Designing a minibinder against a BFN domain-containing protein

Our target is a BFN domain-containing protein from unclassified Planctomycetota.

Here is the target's sequence: MDIEMELSRIVIQENTDQQIIVLKEKQGPRSFAIVIGMAEAYAIHQRLKGFIPPRPLTHDLVHNVIEDMGGQLERIVINDLRDHTFYARLVIRDRQGGLIEVDSRPSDAIALVAGNDRVPVFVAEHVLDEVS

And here is the 66-residue minibinder we start from: YKVYIFNFDPDGKEDVTILELDEDPDDDPEIVEVRISDGLKFRFVLDSDDELSVYIFNANGFVARV

The two are predicted to dock like this:
């Protein structure tokens, strides 16, 4: 069972390359943290603030590739935690109505959907149970 | 050293909490704790060597050091 989540916090630490994001249940009390890099934290934060760069950055480019190939990003799922590493999946609907699942880091998946309320974020319940 | 905690509410407005930790190497380590939710707490520690660490605690206790 997948639990819908939202990004509730970004924690930026001066003079370190390890930053933190916090995901919170949309309809519940549970939260957990994911450690990410500075570049990924910056990308997420910029998108949440609505900055539109004059040229597409990497995550804009990925979004454009998905769309130009006829896909629609339907959701992301943080689906596993192994050896202290979180795993995510991009769930893409193609033009024929088939589903394509693409492996991703949670940081990249969240950066792709940051600022876009139409693409929900999920966590598999067994992952949430392990970390909360 | 500063730690910025950007908080996002359901309507998309951003709020920021800024934590300042003293980087003077001759002082005792500075410790700042922040409770994120009932089941999530961070402890930021700036040690005497000016190295910043974050300890993450879930509802069952300590889970990670960064």
């Amino acid at each position: 069972m997948d639990i819908e989540m939202e990004l509730s916090r970004i924690v930026i630490q001066e003079n370190t390359d390890q930053q933190i994001i916090v995901l919170k249940e949309k309809q519940g009390p549970r939260s957990f943290a994911i450690v990410i890099g500075m570049a990924e934290a910056y990308a997420i934060h910029q998108r949440l603030k609505g900055f539109i760069p004059p040229r597409p950055l990497t995550h804009d480019l990925v979004h454009n590739v998905i769309e130009d190939m006829g896909g629609q990003l339907e959701r992301i799922v943080i689906n596993d935690l192994r050896d202290h590493t979180f795993y995510a999946r991009l769930v893409i609907r193609d033009r024929q109505g088939g589903l394509i699942e693409v492996d991703s880091r949670p940081s990249d998946a969240i950066a792709l959907v940051a600022g876009n309320d139409r693409v929900p974020v999920f966590v598999a319940e067994h992952v949430l149970d392990e970390v909360s | 050293y500063k730690v910025y905690i950007f908080n996002f509410d359901p309507d998309g407005k951003e709020d920021v909490t800024i934590l300042e930790l003293d980087e003077d190497p001759d002082d005792d380590p500075e410790i700042v704790e922040v409770r994120i939710s009932d089941g999530l707490k961070f402890r930021f520690v700036l040690d005497s060597d000016d190295e910043l660490s974050v300890y993450i605690f879930n509802a069952n206790g300590f889970v990670a050091r960064v």

All the structures and binding outcomes that follow are computed predictions, not measurements.

We begin with N60R, in a binder loop, which leaves predicted binding about where it was. The asparagine has no lasting contact with the target, whereas the longer arginine hydrogen-bonds to the backbone of target D129 and E130. Why no benefit? Perhaps these bonds merely replace ones made with water. The starting design remains the incumbent, our best so far and the basis of the next variant.

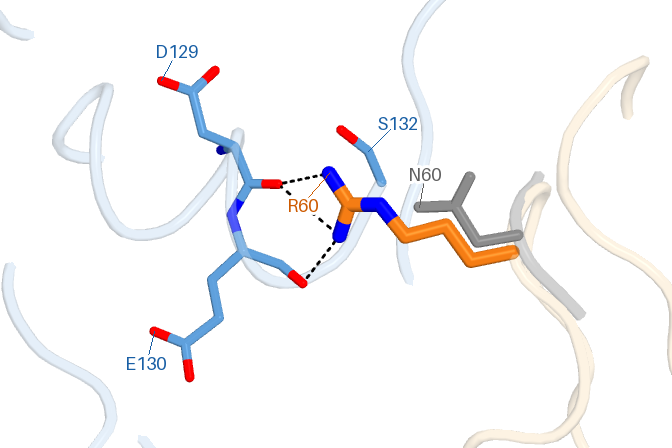
N60R, with the old side chain in gray, the new one in orange, and target D129, E130 and S132 in blue. In every panel, a dashed line is a polar contact in that particular model; a bond that most other predictions lack is treated as absent in the text.

L40Q, in the binder's fourth strand, is predicted to weaken binding greatly. The leucine rests against target V22, S31 and F32, and with glutamine in its place the binder can no longer be placed reliably. The two side chains are similar in size, so the likely trouble is a polar amide in a spot that suits hydrocarbon.

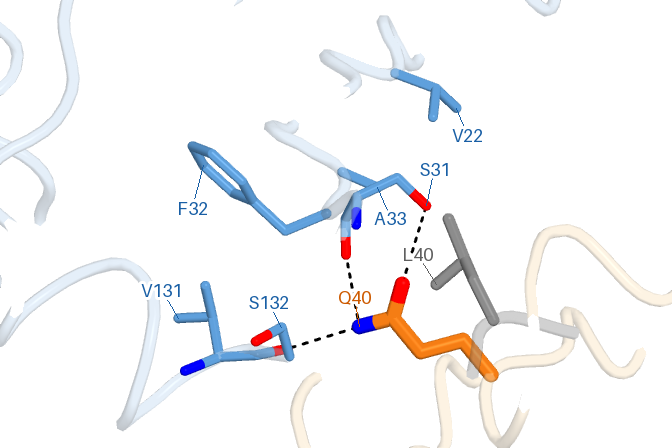
L40Q beside target V22, S31, F32 and A33.

Next is A59N, in a binder loop, and predicted binding is essentially unchanged. Alanine makes no consistent contact, and asparagine only grazes S132 at the end of the target chain. Elsewhere, a hydrogen bond involving backbone appears between binder I36 and target R9, with no evident benefit. We keep the alanine.

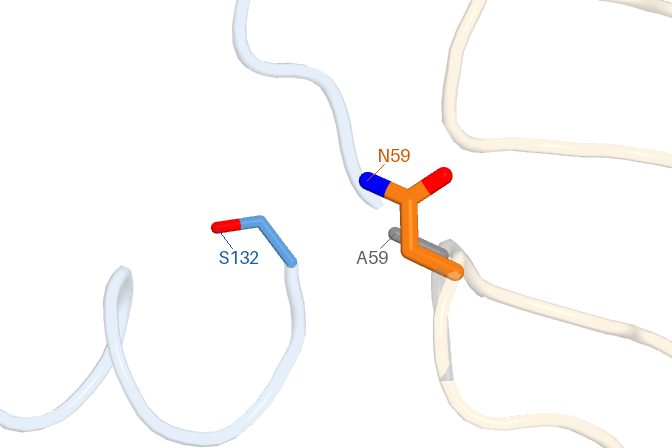
A59N near target S132.

I36A, in the third strand, brings a large predicted loss. The isoleucine lies against target R9 and V22, and the alanine variant has no dependable bound arrangement. Alanine is still nonpolar, so this looks like a matter of size: a lone methyl group probably cannot fill the space that isoleucine occupies.

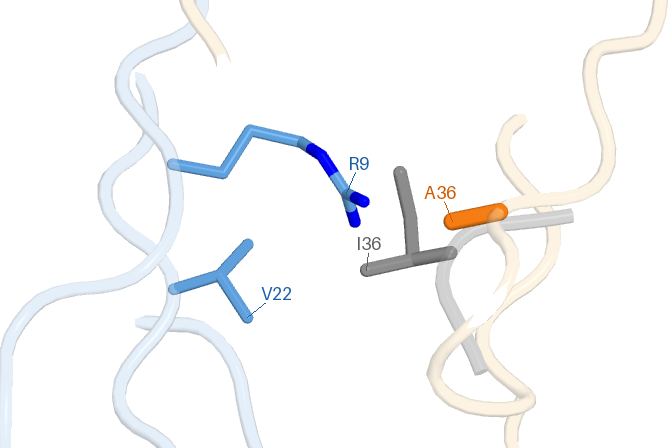
I36A with target R9 and V22.

Now take E14Y in the second strand together with F42N in the fourth, a pair predicted to destabilize the complex severely. In the incumbent, binder E14 hydrogen-bonds to target H45, and binder F42 covers a nonpolar patch of target V11, I20, V22 and A33. The variant's placement is uncertain. Trading that ring for a small amide is a plausible cause, but we cannot separate it from the loss of the glutamate.

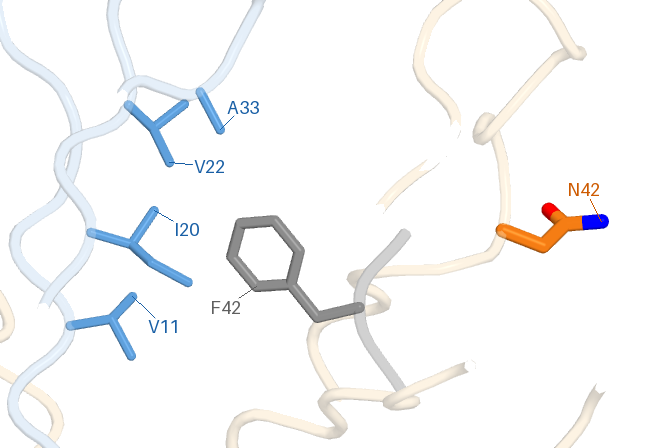
F42N, overlaid on the earlier design's pose, with target V11, I20, V22 and A33.

With F8I, in the first strand, the design is predicted to bind more tightly. Both side chains nestle against target L7, S8, R9, I10 and L48, and the backbone pairing with target S8 is preserved. Binder F42 even loses its contact with target V11, so the contacts alone do not explain the gain. Isoleucine may fit more comfortably, or its beta-branched shape may favor the strand conformation. This variant becomes the incumbent.

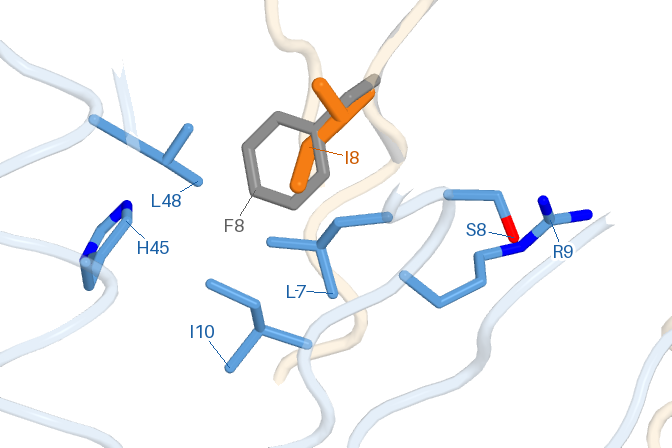
F8I among target L7, S8, R9, I10, H45 and L48.

Combining E14Q with the fifth-strand substitutions L52K and V54L is predicted to impair binding sharply. Binder E14 now has a salt bridge to target K49 as well as its bond to H45. Binder L52 brushes target Q13, E14 and T16, while binder V54 sits on target Q13 and I20. Neutral glutamine cannot keep a salt bridge, but with no trustworthy model of this complex, the added charge or bulk in the fifth strand could equally be responsible.

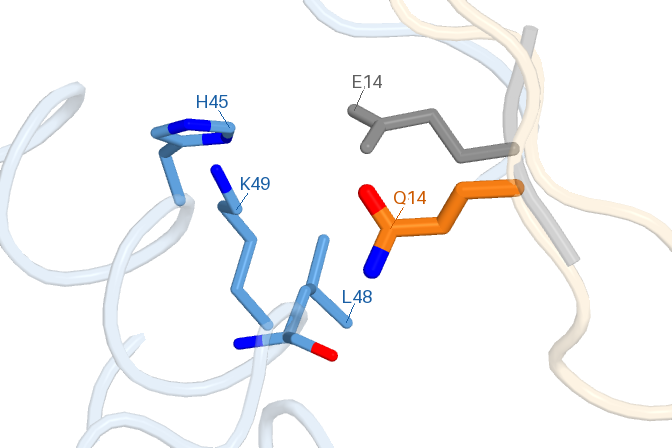
Binder substitution E14Q beside target H45, L48 and K49.

V3A, in the first strand, paired with F42T gives a large predicted loss. Binder V3 normally meets target Q13, and binder F42 meets target I20, V22 and A33. Once both shrink, no clear binding mode emerges. Suspicion again falls on the missing phenylalanine, although again it has not been changed alone.

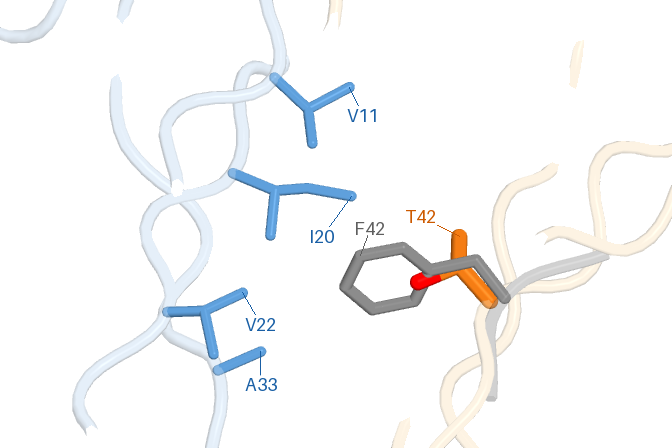
F42T facing target V11, I20, V22 and A33.

What about L52Q by itself? This variant is predicted to bind far more weakly. The leucine only skims target Q13, E14 and T16, yet with glutamine the binder has no reliable position on the target. Such light contacts do not account for so large an effect. One possibility is that the leucine helps hold the binder's own fold together.

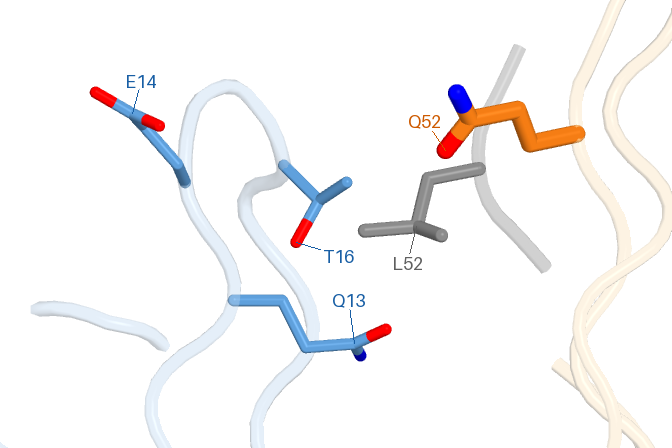
L52Q, superimposed on the earlier design's pose, with target Q13, E14 and T16.

Y1Q and I5Y in the first strand, along with V54T, are predicted to weaken binding greatly. At binder position 1, packing against target N15 becomes a hydrogen bond. At position 5, tyrosine keeps isoleucine's contact with target V11 and also leans on and hydrogen-bonds to target R9. At position 54, packing on target Q13 and I20 gives way to a hydrogen bond with Q13. So added hydrogen bonds do not guarantee a predicted gain. The bulky tyrosine may fit poorly, but its effect is not isolated.

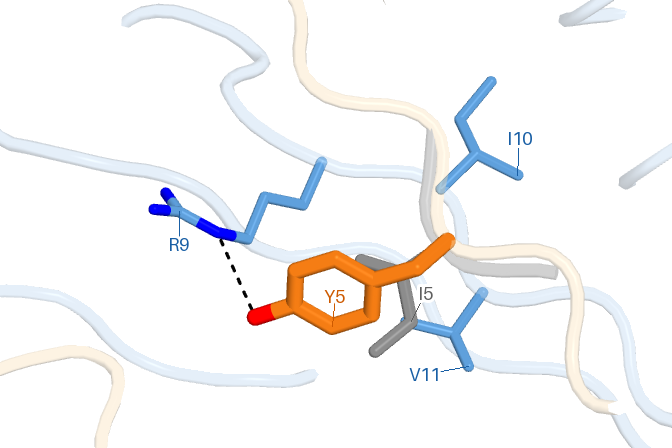
I5Y next to target R9, I10 and V11.

A large predicted loss follows from N7Y, in the first strand, with F42G. Binder N7 hydrogen-bonds to target R9 in the incumbent, and glycine removes the whole side chain that covers target I20, V22 and A33. Where the variant would sit is unclear. Either substitution could matter, and glycine may also loosen the strand that carries it.

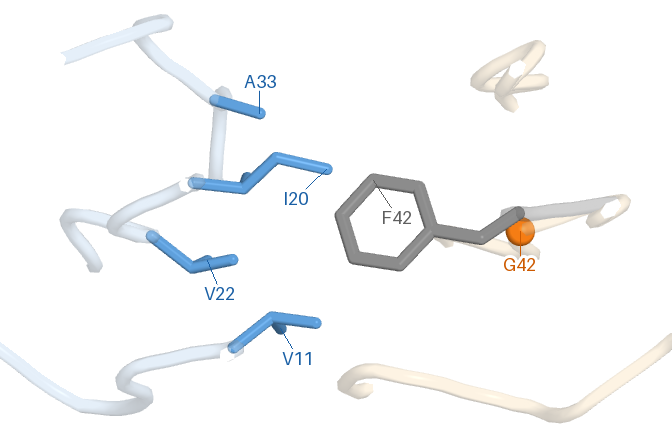
F42G opposite target V11, I20, V22 and A33.

L40H with S53G, in the fourth and fifth strands, is predicted to destabilize the complex severely. Binder L40 fits against target V22, S31, F32 and A33, while binder S53 has only glancing contact with target Q13. The variant yields no convincing bound structure. Polar histidine may be as unwelcome at position 40 as glutamine, though a flexible glycine within a strand could contribute.

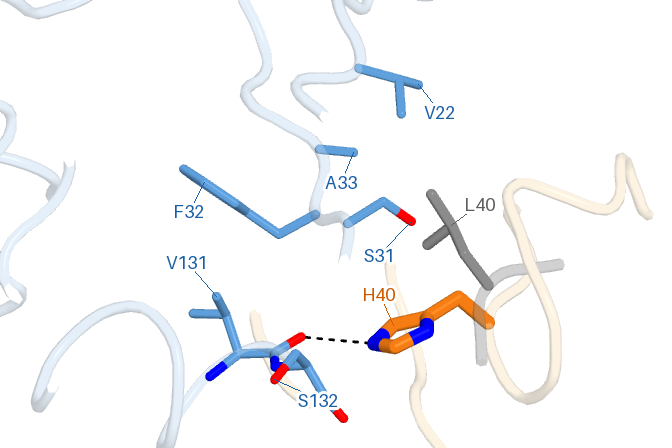
L40H with target V22, S31, F32 and A33.

D38E, in a binder loop, makes no appreciable difference to predicted binding. Neither acid holds a contact with the target, and the charge is conserved, which probably explains the indifference. Binder I36 picks up packing on target V22, and binder L52 on target T16, but the incumbent stays.

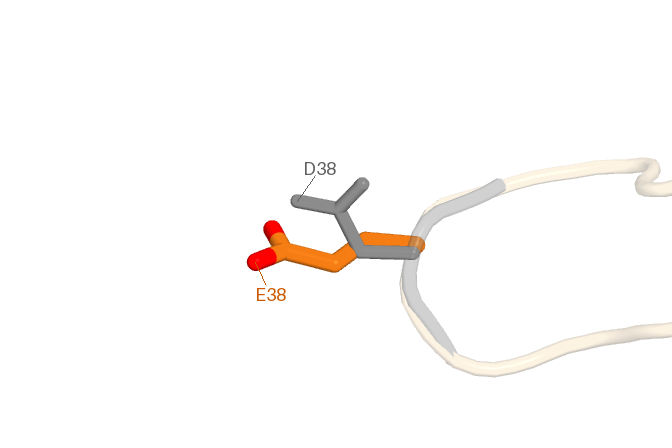
D38E, with no target residue close enough to be drawn.

Together, Y1M, V54T and N60R are predicted to strengthen binding. Where tyrosine rests on target N15, methionine just brushes target E14 and N15. Threonine trades valine's packing for a hydrogen bond to target Q13, and arginine again reaches the backbone of target D129 and E130. Elsewhere, binder I36 gains contacts with target R9 and V22, binder F42 regains target V11, and binder V3 leaves target Q13.

We carry all three forward without crediting any one. Notice that N60R alone is neutral in the starting design, and that V54T also belongs to a variant with a large predicted loss. A group's outcome tells us little about each member.

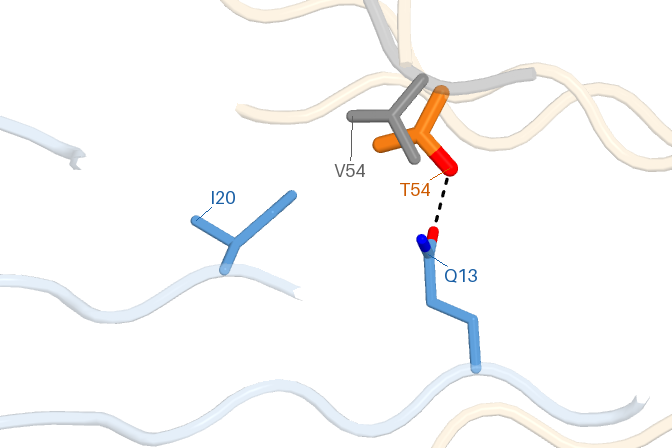
V54T beside target Q13 and I20.

In the sixth strand, A64I and V66I are predicted to improve binding. Binder position 64 goes from no regular contact to a light touch on target V35, and position 66 keeps target Q18, I20 and V35 as partners. Binder N58 also settles against target V131, while hydrogen bonds from binder I36 to target R9 and binder R60 to target E130 disappear. The larger side chains may cover this mostly nonpolar surface better. Both enter the incumbent.

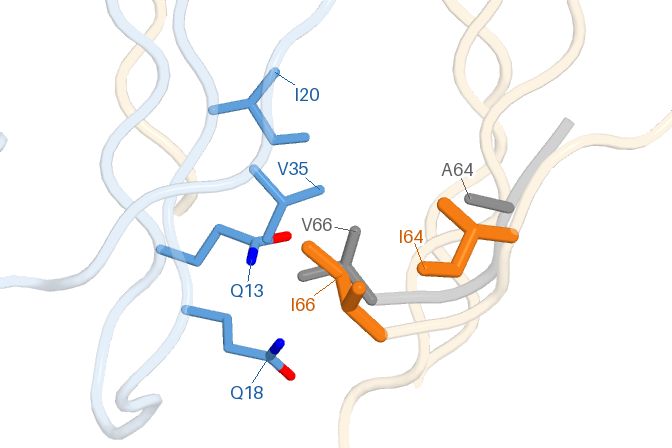
V66I and A64I with target Q13, Q18, I20 and V35.

K2M, in the first strand, with I36E produces a predicted loss. Methionine keeps lysine's backbone pairing and packing with target E14 but lacks an additional hydrogen bond to it. The new glutamate still lies against target R9 and adds a salt bridge. Binder I5 and F42 also gain contact with R9, but binder L40, F42 and I56 all lose target A33. That lost packing may outweigh the salt bridge, though we cannot assign it to either substitution.

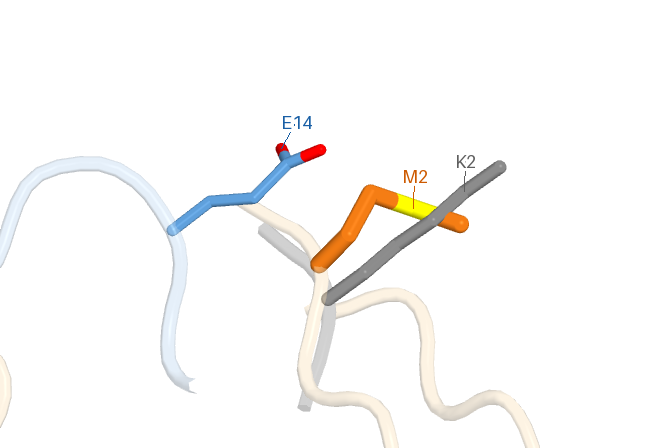
K2M alongside target E14.

Predicted binding holds about level with G39N, in the loop before the fourth strand. Glycine has no persistent contact, and asparagine hydrogen-bonds to the backbone of target S31. As with N60R alone, a new bond from a loop seems to earn about what it costs, so the glycine stays.

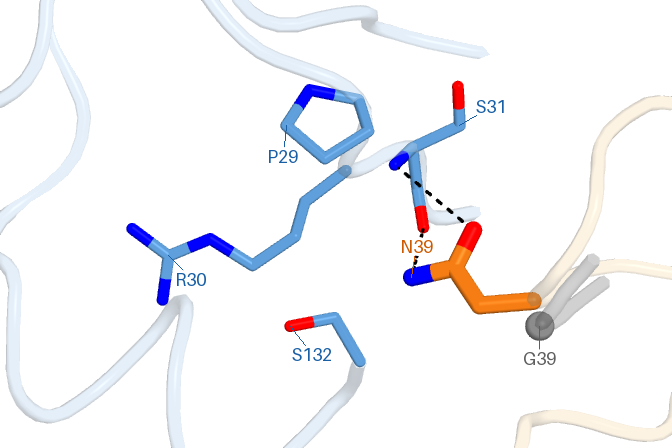
G39N near target P29, R30, S31 and S132.

The variant carrying F6Y, in the first strand, and L40G is predicted to bind much more weakly. Tyrosine retains phenylalanine's backbone pairing with target I10 and its packing on target I10, I12 and H45. Glycine, however, gives up all of leucine's contacts, and the binder shifts. Although binder V3 regains target Q13, binder F42 leaves target A33, and binder T54 and N58 lose their hydrogen bonds to target Q13 and V131, respectively. Given L40Q, the missing leucine is the likelier cause.

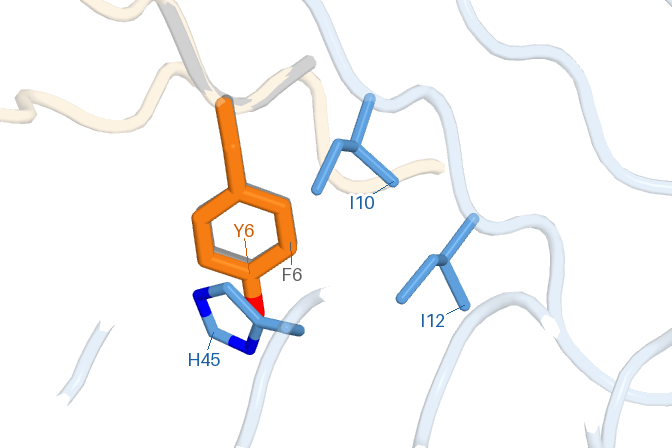
F6Y against target I10, I12 and H45.

I8Y, with R35Q in the third strand and G39N, is predicted to impair binding. Tyrosine keeps isoleucine's partners and adds a hydrogen bond to target H45, while binder E14 loses its own bond to H45 and binder F6 loses its packing on target I10. Binder position 35 has no steady partner either way, and the new N39 only grazes target P29, R30, S31 and S132. A ring at position 8 may crowd its neighbors, which would agree with F8I, but this variant does not isolate it. The incumbent stands.

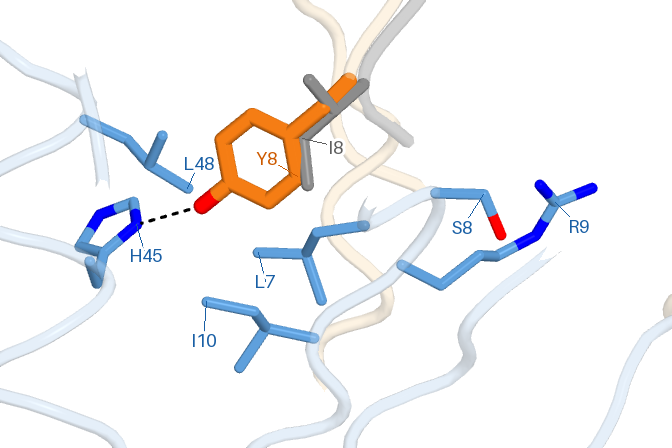
I8Y among target L7, S8, R9, I10, H45 and L48.

The best design overall therefore carries Y1M, F8I, V54T, N60R, A64I and V66I, and is predicted to bind far more tightly than the starting design, with a confidently modelled interface.

Its sequence is: MKVYIFNIDPDGKEDVTILELDEDPDDDPEIVEVRISDGLKFRFVLDSDDELSTYIFNARGFVIRI

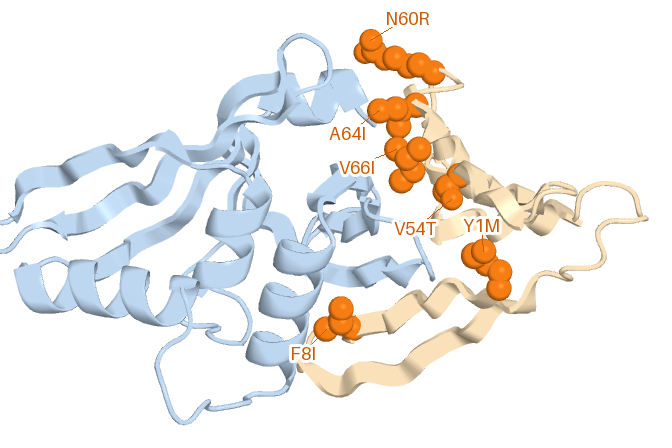
The whole final complex, with the target in pale blue, the binder in pale orange, and side chains that differ from the start as orange spheres.

So what does this target want? The predictions favor a binder strand that pairs backbone to backbone, through positions 2, 4, 6 and 8, with target E14, I12, I10 and S8. At binder position 8 they prefer isoleucine to an aromatic ring. They also favor substantial nonpolar side chains across the target's sheet: binder I36 on target R9, and binder L40 and F42 around target V22 and A33. Leucine is favored over glutamine at binder position 52 despite its modest contacts, and isoleucines at 64 and 66, near target V35, help as a pair.

Around that packing, the best design has polar links from binder N7 to target R9, binder E14 to target H45 and K49, binder T54 to target Q13, and binder N58 and R60 to the target's terminal helix, though none is shown to help by itself.

The predictions argue against shrinking binder position 36 or making 40 or 52 polar. They also argue for keeping F42, since every variant with a smaller residue there suffers a large predicted loss, albeit always alongside another substitution. And they give little reward for extra hydrogen bonds from loops alone, so preserving the nonpolar packing comes first.